Side-chain preferences at the interface between a nanobody and a plant glutaredoxin

The target was a land-plant glutaredoxin: MATDKVSQLISSNAVQVFTKPYCGFCRRVRQLLKELRAEFKTYDLEWEPDGREMQKALAELTGRSTVPNVFIGGKNVGGCDEITSLHEAGKLVPMLTESGALPEVVAEAQGLPISA

The starting binder was a nanobody (VHH): QVQLVETGGGLVQPGGSLRLSCTASGFTSSFGYENWVRQAPGKGLEWLSGISTFFGLEYYADSVKGRFTISRDNAKNTLYLQMNSLQPDDTAVYFCARIDLGAGGRFTLYWGQGTQVTVSS

Here is the predicted structure of the unmutated complex.
């Protein structure tokens, strides 16, 4: 079921982005995440055979039918404007870190001198 | 000024249970990792468990998985460690430690003063 699949994707990945091809705002979000070296997964609502059902499920879950639709640590962050605002406020990198999307930073932080 | 204060240590019989608390104050960031670490007499530090403060993701060392449970009350800024089935080799000073995540990915490690747990008949 599309609702279960949406829930599985957002819970399985530190960052889940729902996208469509030829989407300028989707490209901007992906570019920002790549520049930050974040691990993320995309799901294409146009190319995937169940994309329409998935988009409907996302609208029911989040109130949003637009792309990009971004989840970090299972939490709906929103689209391009919301991600950009978090970044400008200095909150995106710590949120990505705590979600596990920056595994080298997480490993360094968790390996600080609390382990012999 | 930031502070971590552990409470709840004491003497307990083998097989018993104890709940440790760690109250955090002065931290302004919502993001971080809060951890329990112990040091047995004459030994090094042993990491036991951690929890992320914003998302609540829990982590456990294999040595305590199933016996110890970490939790956090975000309203009280208090970290807990529930310890069950305690044995004499759990005797140690128990510390809480916070890796505070600041803007731009900076992090700082803070330690509490520790609380003694003694498991003995």
């Amino acid at each position: 079921m599309a609702t279960d699949k949406v829930s599985q994707l957002i819970s399985s990945n530190a960052v889940q982005v729902f996208t469509k091809p030829y989407c300028g705002f989707c490209r901007r979000v992906r570019q920002l995440l790549k520049e930050l070296r974040a691990e993320f997964k995309t799901y294409d609502l146009e190319w995937e055979p169940d994309g329409r059902e998935m988009q409907k499920a996302l609208a029911e879950l989040t109130g949003r039918s637009t792309v990009p639709n971004v989840f970090i640590g299972g939490k709906n962050v929103g689209g391009c404007d919301e991600i950009t605002s978090l970044h400008e406020a200095g909150k995106l990198v710590p949120m990505l870190t705590e979600s596990g999307a920056l595994p080298e930073v997480v490993a360094e932080a968790q390996g600080l001198p609390i382990s012999a | 000024q930031v502070q971590l204060v552990e409470t709840g240590g004491g003497l307990v019989q083998p097989g018993g249970s104890l709940r440790l608390s760690c109250t955090a104050s002065g931290f302004t960031s919502s993001f971080g990792y809060e951890n329990w670490v112990r040091q047995a007499p004459g030994k090094g530090l042993e990491w036991l468990s951690g929890i992320s403060t914003f998302f609540g993701l829990e982590y456990y060392a294999d040595s305590v998985k199933g016996r110890f449970t970490i939790s956090r009350d975000n309203a009280k800024n208090t970290l807990y460690l529930q310890m069950n089935s305690l044995q004499p080799d759990d005797t140690a000073v128990y510390f809480c430690a916070r890796i505070d995540l600041g803007a731009g990915g900076r992090f700082t490690l803070y330690w509490g003063q520790g609380t003694q747990v003694t498991v003995s008949s």

The site centred on the target's helical residues K91 to S99, extending to I72, G73 and K75 and along the C-terminal stretch from V105. Target E98 was hydrogen-bonded by binder S52 and by the backbones of CDR1 and CDR2. Nearby, binder F31, F54 and F55 surrounded target M95, while CDR3 reached towards the C-terminal stretch.

All structures, and the binding effects estimated from them, came from computation and were not tested experimentally. Numbering is sequential along each chain rather than by an antibody scheme, and residues belong to the binder unless assigned to the target. Each candidate was built on and compared with the working design, the highest-ranked sequence up to that point.

1. L101->Y gave a far poorer predicted binder than the start. In CDR3, leucine lay against target T97 and E98, and tyrosine reached target P94 as well. However, Y33 lost its contact with target E98 and its hydrogen bond to the target T97 backbone, suggesting that the larger ring displaced a neighbour.

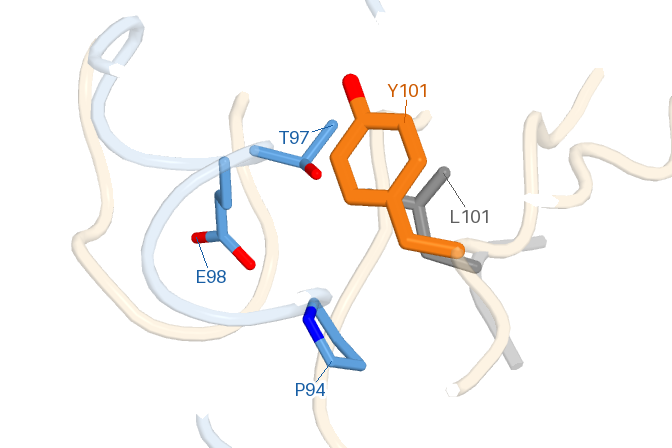
L101->Y with target P94, T97 and E98, showing the old side chain in gray, the new in orange and target residues in blue. In every panel, a dashed line is a polar contact in that particular model; the text counts only contacts that most of the models share.

2. G105->I was predicted to be tolerated but, bringing no gain, was not kept. This CDR3 glycine only grazed target V93, and isoleucine added an equally faint contact with target V105, probably burying too little surface to matter.

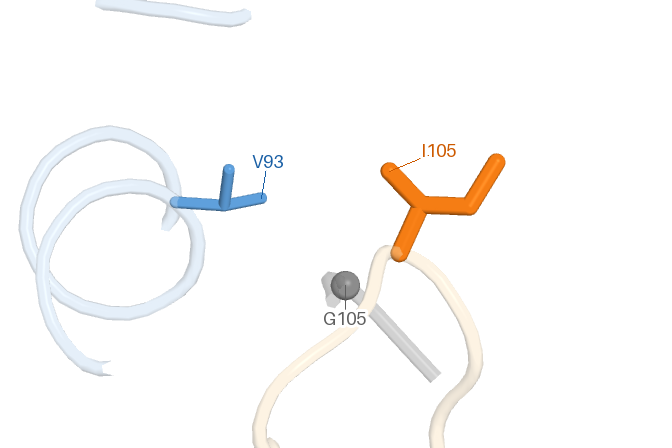
G105->I beside target V93.

3. G32->K/I99->M was predicted to be severely damaging. G32 in CDR1 had formed a backbone hydrogen bond to target E98, and I99 in CDR3 had rested against target A109. The mutant complex could not be modelled reliably, and the effects of the two mutations could not be separated.

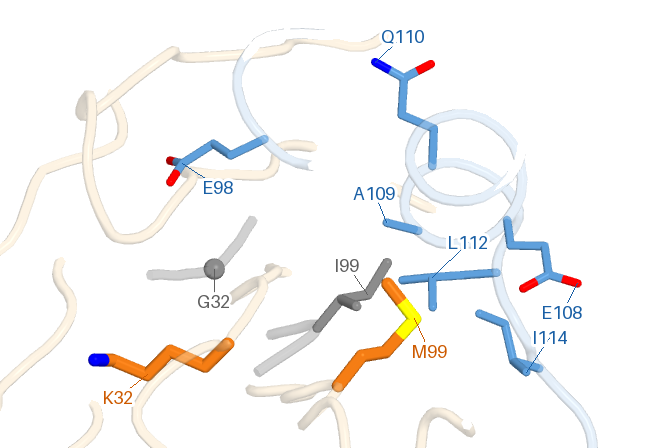
G32->K/I99->M with target residues including E98, A109 and L112.

4. F31->P/F107->S ranked far lower. It removed the aromatic rings that had covered target P94 and M95 from CDR1 and target E108, A109 and L112 from CDR3. No dependable binding geometry emerged; lost hydrophobic surface or the backbone constraint of proline may have contributed.

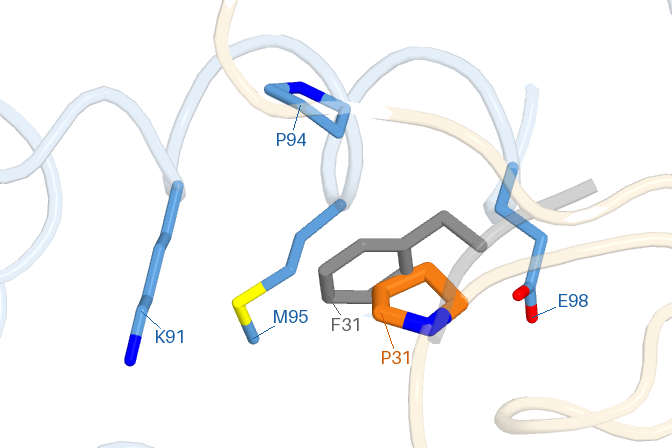
F31->P with target K91, P94, M95 and E98.

5. F54->L was predicted to destabilize the complex greatly. This CDR2 phenylalanine had lain against target K75 and M95, with its backbone bonded to target E98. The mutant's placement was uncertain, but the outcome suggested that a smaller aliphatic group could not replace the ring.

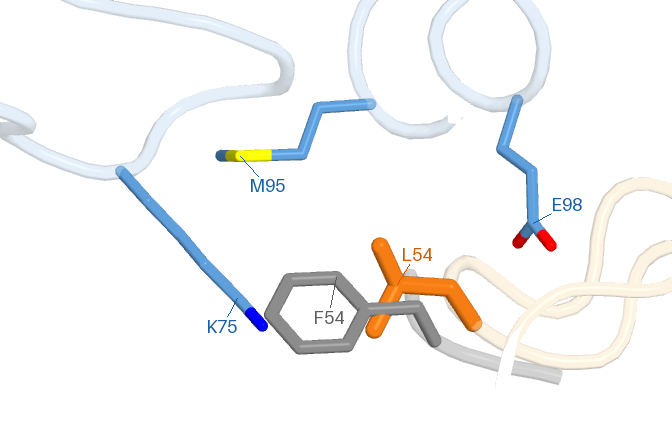
F54->L with target K75, M95 and E98.

6. T53->I left the ranking essentially unchanged, so the start remained the working design. Both residues hydrogen-bonded to target E98 through the CDR2 backbone, an interaction that does not require the threonine hydroxyl.

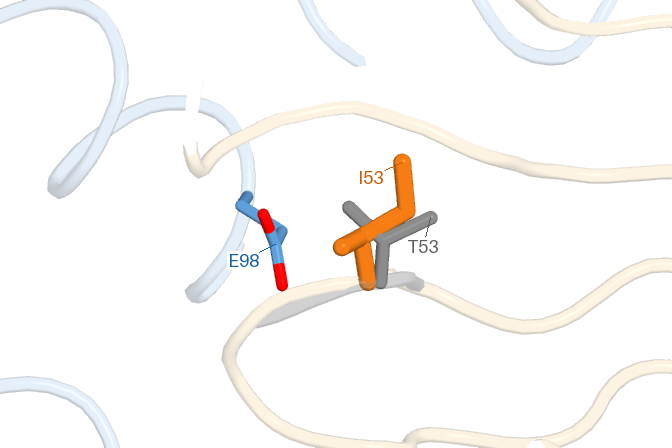
T53->I beside target E98.

7. L57->R/G104->T gave a better predicted binder and became the working design. In CDR2, L57 had only skimmed target E98, whereas arginine lay against target S99 and hydrogen-bonded to its backbone. Position 104 stayed in marginal contact with target V93, and framework L45 met target P113. The contacts pointed to arginine as the likelier contributor, although neither mutation was examined alone.

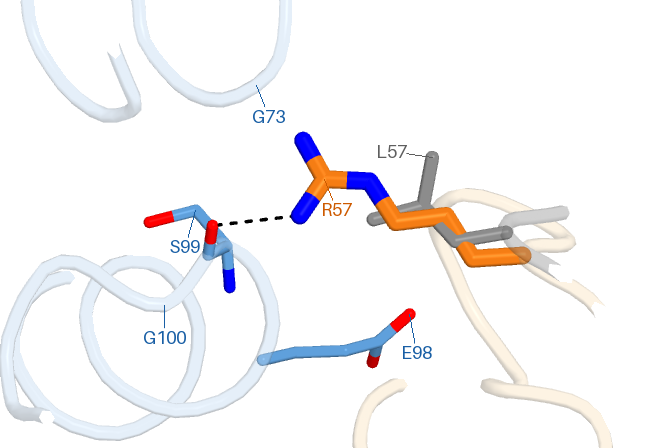
L57->R with target G73, E98, S99 and G100.

8. A103->S ranked level with the working design and was not retained. Either small side chain sat against target G90. The contact between L45 and target P113 disappeared without evident cost.

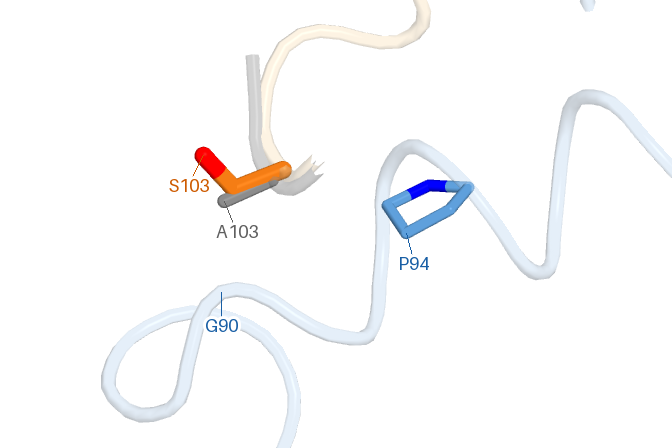
A103->S with target G90 and P94.

9. Y33->R was predicted to be damaging. The CDR1 tyrosine's contact with target E98 gave way to a salt bridge with target E104, and L45 left target P113. An ion pair, which is costly to desolvate, apparently did not compensate for removing the ring from the centre of the site.

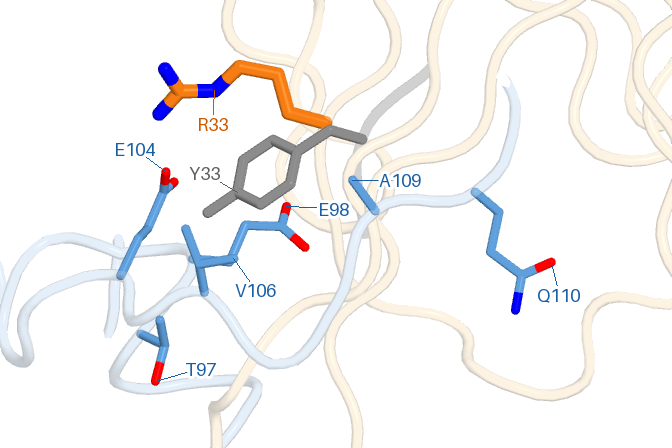
Y33->R with target residues including T97, E98 and E104.

10. I99->V/A103->L ranked lower. Valine extended the contact at position 99 from target L112 to target A109 and P113, and F107 gained target L112. In contrast, leucine exchanged alanine's close fit against target G90 for glancing contacts with target A89 to K91, while F55 lost target K75 and L45 lost target P113. Excess bulk at 103 was a plausible cause but was not isolated.

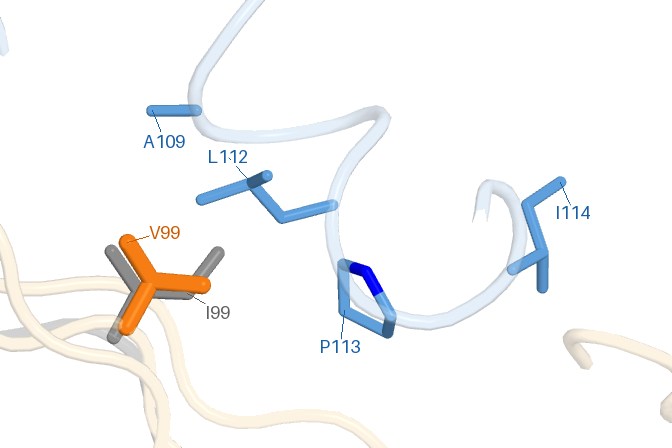
I99->V with target A109, L112, P113 and I114.

11. L101->T/G105->L produced a much poorer predicted binder. L101 had covered target T97 and E98, whereas G105 lay at the fringe of target V93 and V105. No trustworthy model of the mutant complex was obtained, although the earlier tolerance of isoleucine at 105 cast more suspicion on the short, polar threonine.

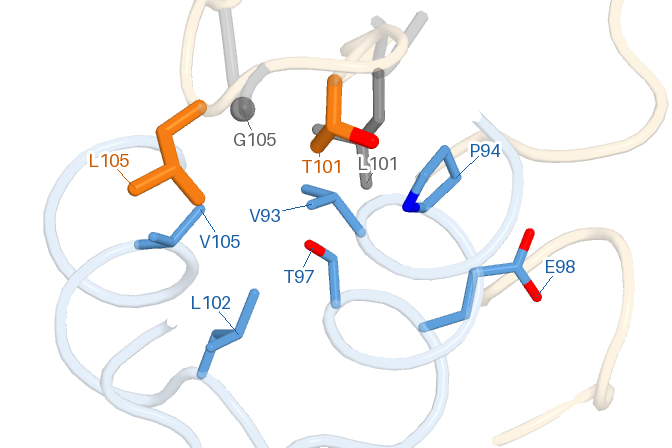
L101->T/G105->L with target residues including V93, T97, E98 and V105.

12. S30->E was predicted to stabilize the complex and was carried forward. The CDR1 serine had made little contact with target E98, whereas glutamate formed a salt bridge with target K91. Although L45 lost target P113, the new charge pair displaced no substantial contact at position 30, which probably explained the gain.

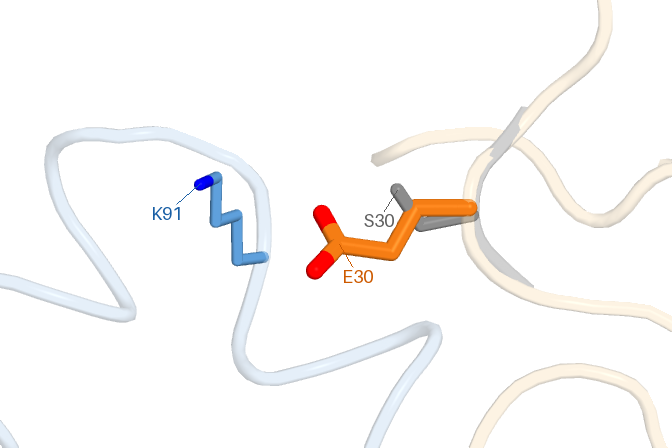
S30->E beside target K91.

13. F54->I/R57->L ranked far below the working design. Isoleucine kept the backbone bond to target E98 and leaned on that residue, but gave up target K75 and M95. Leucine still met target S99, without arginine's hydrogen bond. Around target E98, F31 gained a contact, Y33 lost its own and S52 lost its hydrogen bond. Both mutations may have contributed.

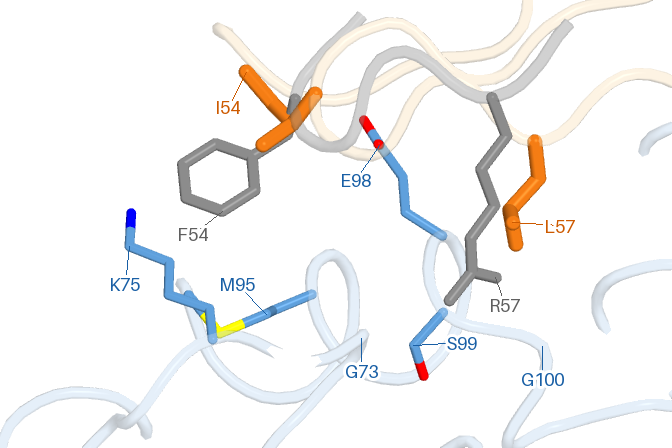
F54->I/R57->L with target residues including K75, M95, E98 and S99.

14. F107->P was predicted to be neutral and was not adopted. In the current working design the phenylalanine only brushed target E108, so there was presumably little to lose, and proline settled against target A109.

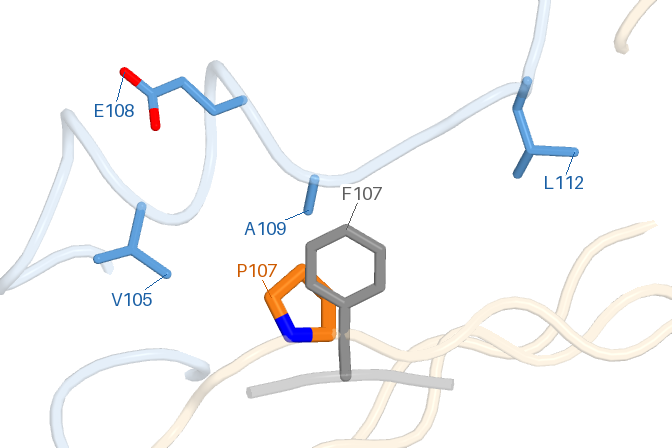
F107->P with target V105, E108, A109 and L112.

15. F107->L was predicted to be advantageous and entered the working design. Where phenylalanine had scarcely reached target E108, leucine fitted against target V105, E108 and A109, and L45 gained target S115. The branched side chain seemed to match this helical surface better than either the aromatic ring or the compact proline.

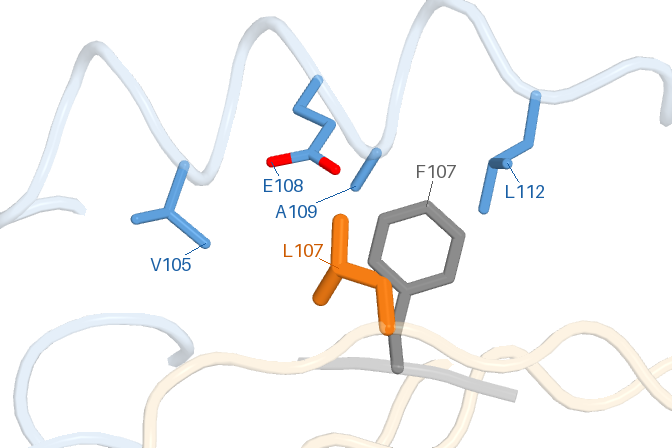
F107->L with target V105, E108, A109 and L112.

16. F54->L, now on the updated working design, gave a far poorer predicted binder. The backbone bond to target E98 survived, but the contacts with target K75 and M95 did not, again implicating the ring. Y33 lost target E98, T53 gained a hydrogen bond to it, and framework contacts shifted from target I114 and S115 to target Q110 and L112.

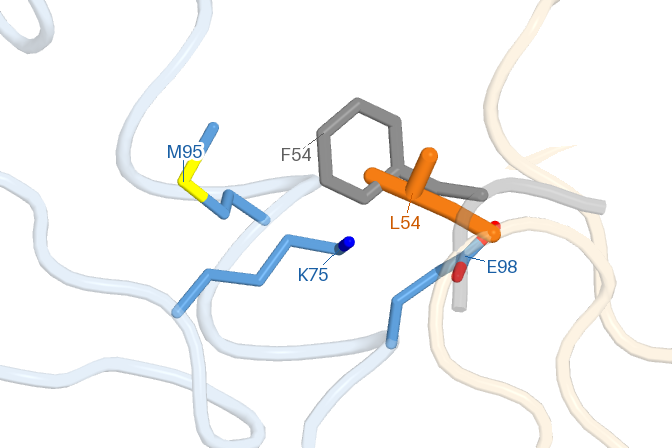
F54->L with target K75, M95 and E98.

17. F31->R was predicted to be strongly destabilizing. Phenylalanine had spanned target K91, P94 and M95, and the arginine variant could not be positioned with confidence. A positive charge was probably ill suited to a largely nonpolar patch bordered by lysine.

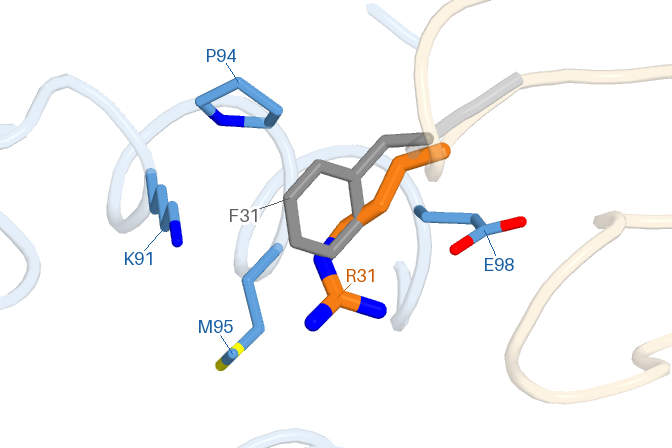
F31->R with target K91, P94, M95 and E98.

18. L101->Y, repeated in this later background, ranked about level and was not kept. Leucine already reached target P94, T97 and E98, as did tyrosine. R57 loosened against target S99, and Y33 again lost its interactions with target T97 and E98. The Y33 losses therefore did not by themselves explain the large penalty in the first candidate.

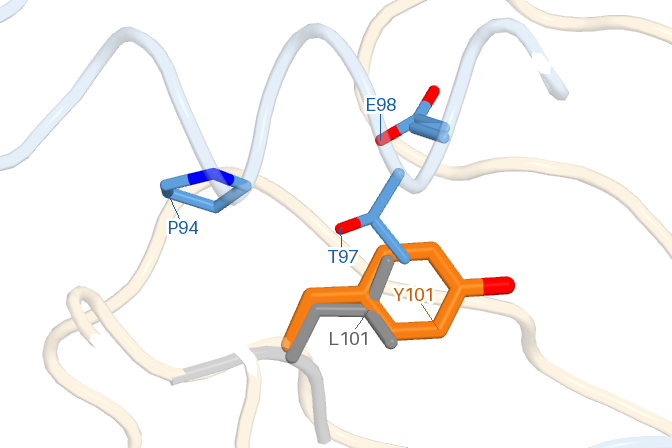
L101->Y with target P94, T97 and E98.

19. Y33->F was predicted to be tolerated, leaving the working design unchanged. The ring stayed against target E98, while the hydrogen bond to the target T97 backbone and the close fit of R57 against target S99 were lost. Together with Y33->R, this suggested that the ring mattered more than its hydroxyl.

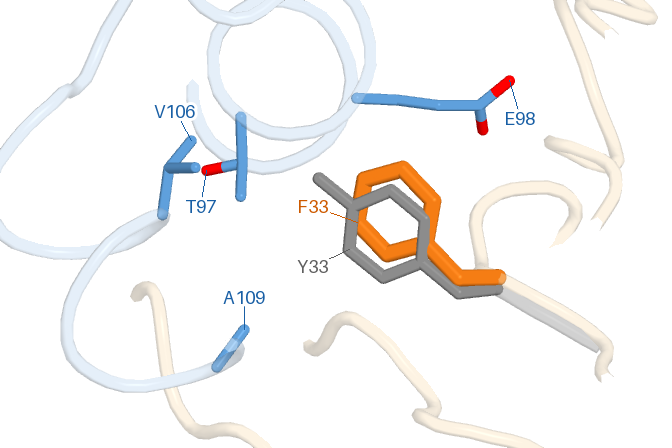
Y33->F with target T97, E98, V106 and A109.

The best design overall carried S30->E/L57->R/G104->T/F107->L. It ranked far higher than the start, and its interface was predicted with confidence.

Its sequence was: QVQLVETGGGLVQPGGSLRLSCTASGFTSEFGYENWVRQAPGKGLEWLSGISTFFGREYYADSVKGRFTISRDNAKNTLYLQMNSLQPDDTAVYFCARIDLGATGRLTLYWGQGTQVTVSS

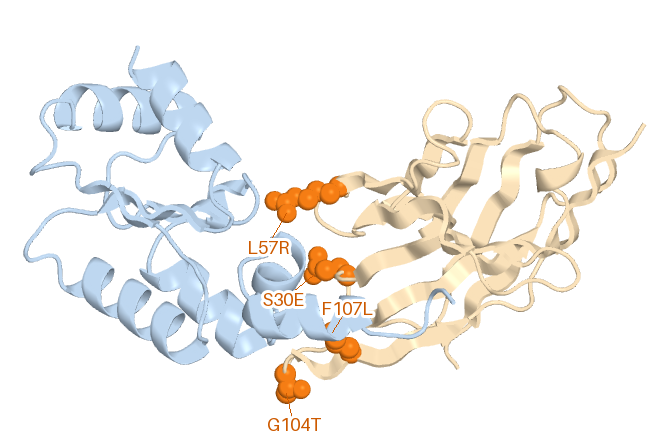
The final complex, with the target in pale blue, the binder in pale orange and side chains that differ from the start as orange spheres.

Overall, the predictions favoured a binder that held target E98 through S52 and the backbones of G32, F54 and F55, with aromatic rings over the adjacent surface around target M95. Single mutations most clearly supported phenylalanine at 31 and 54 and an aromatic residue at 33. Leucine was the dependable choice at 101 and the preferred one at 107, facing target V105 to A109. At the rim, the models favoured glutamate at 30 opposite target K91 and, less certainly, arginine at 57 against the target S99 backbone, introduced together with T104.

Positions 53 and 105 accepted isoleucine, and 103 accepted serine, without predicted benefit. The predictions argued against aliphatic residues at 54 and arginine at 31 or 33. Lysine at 32, threonine at 101 and bulk at 103 also appeared best avoided, although that evidence came only from paired mutations.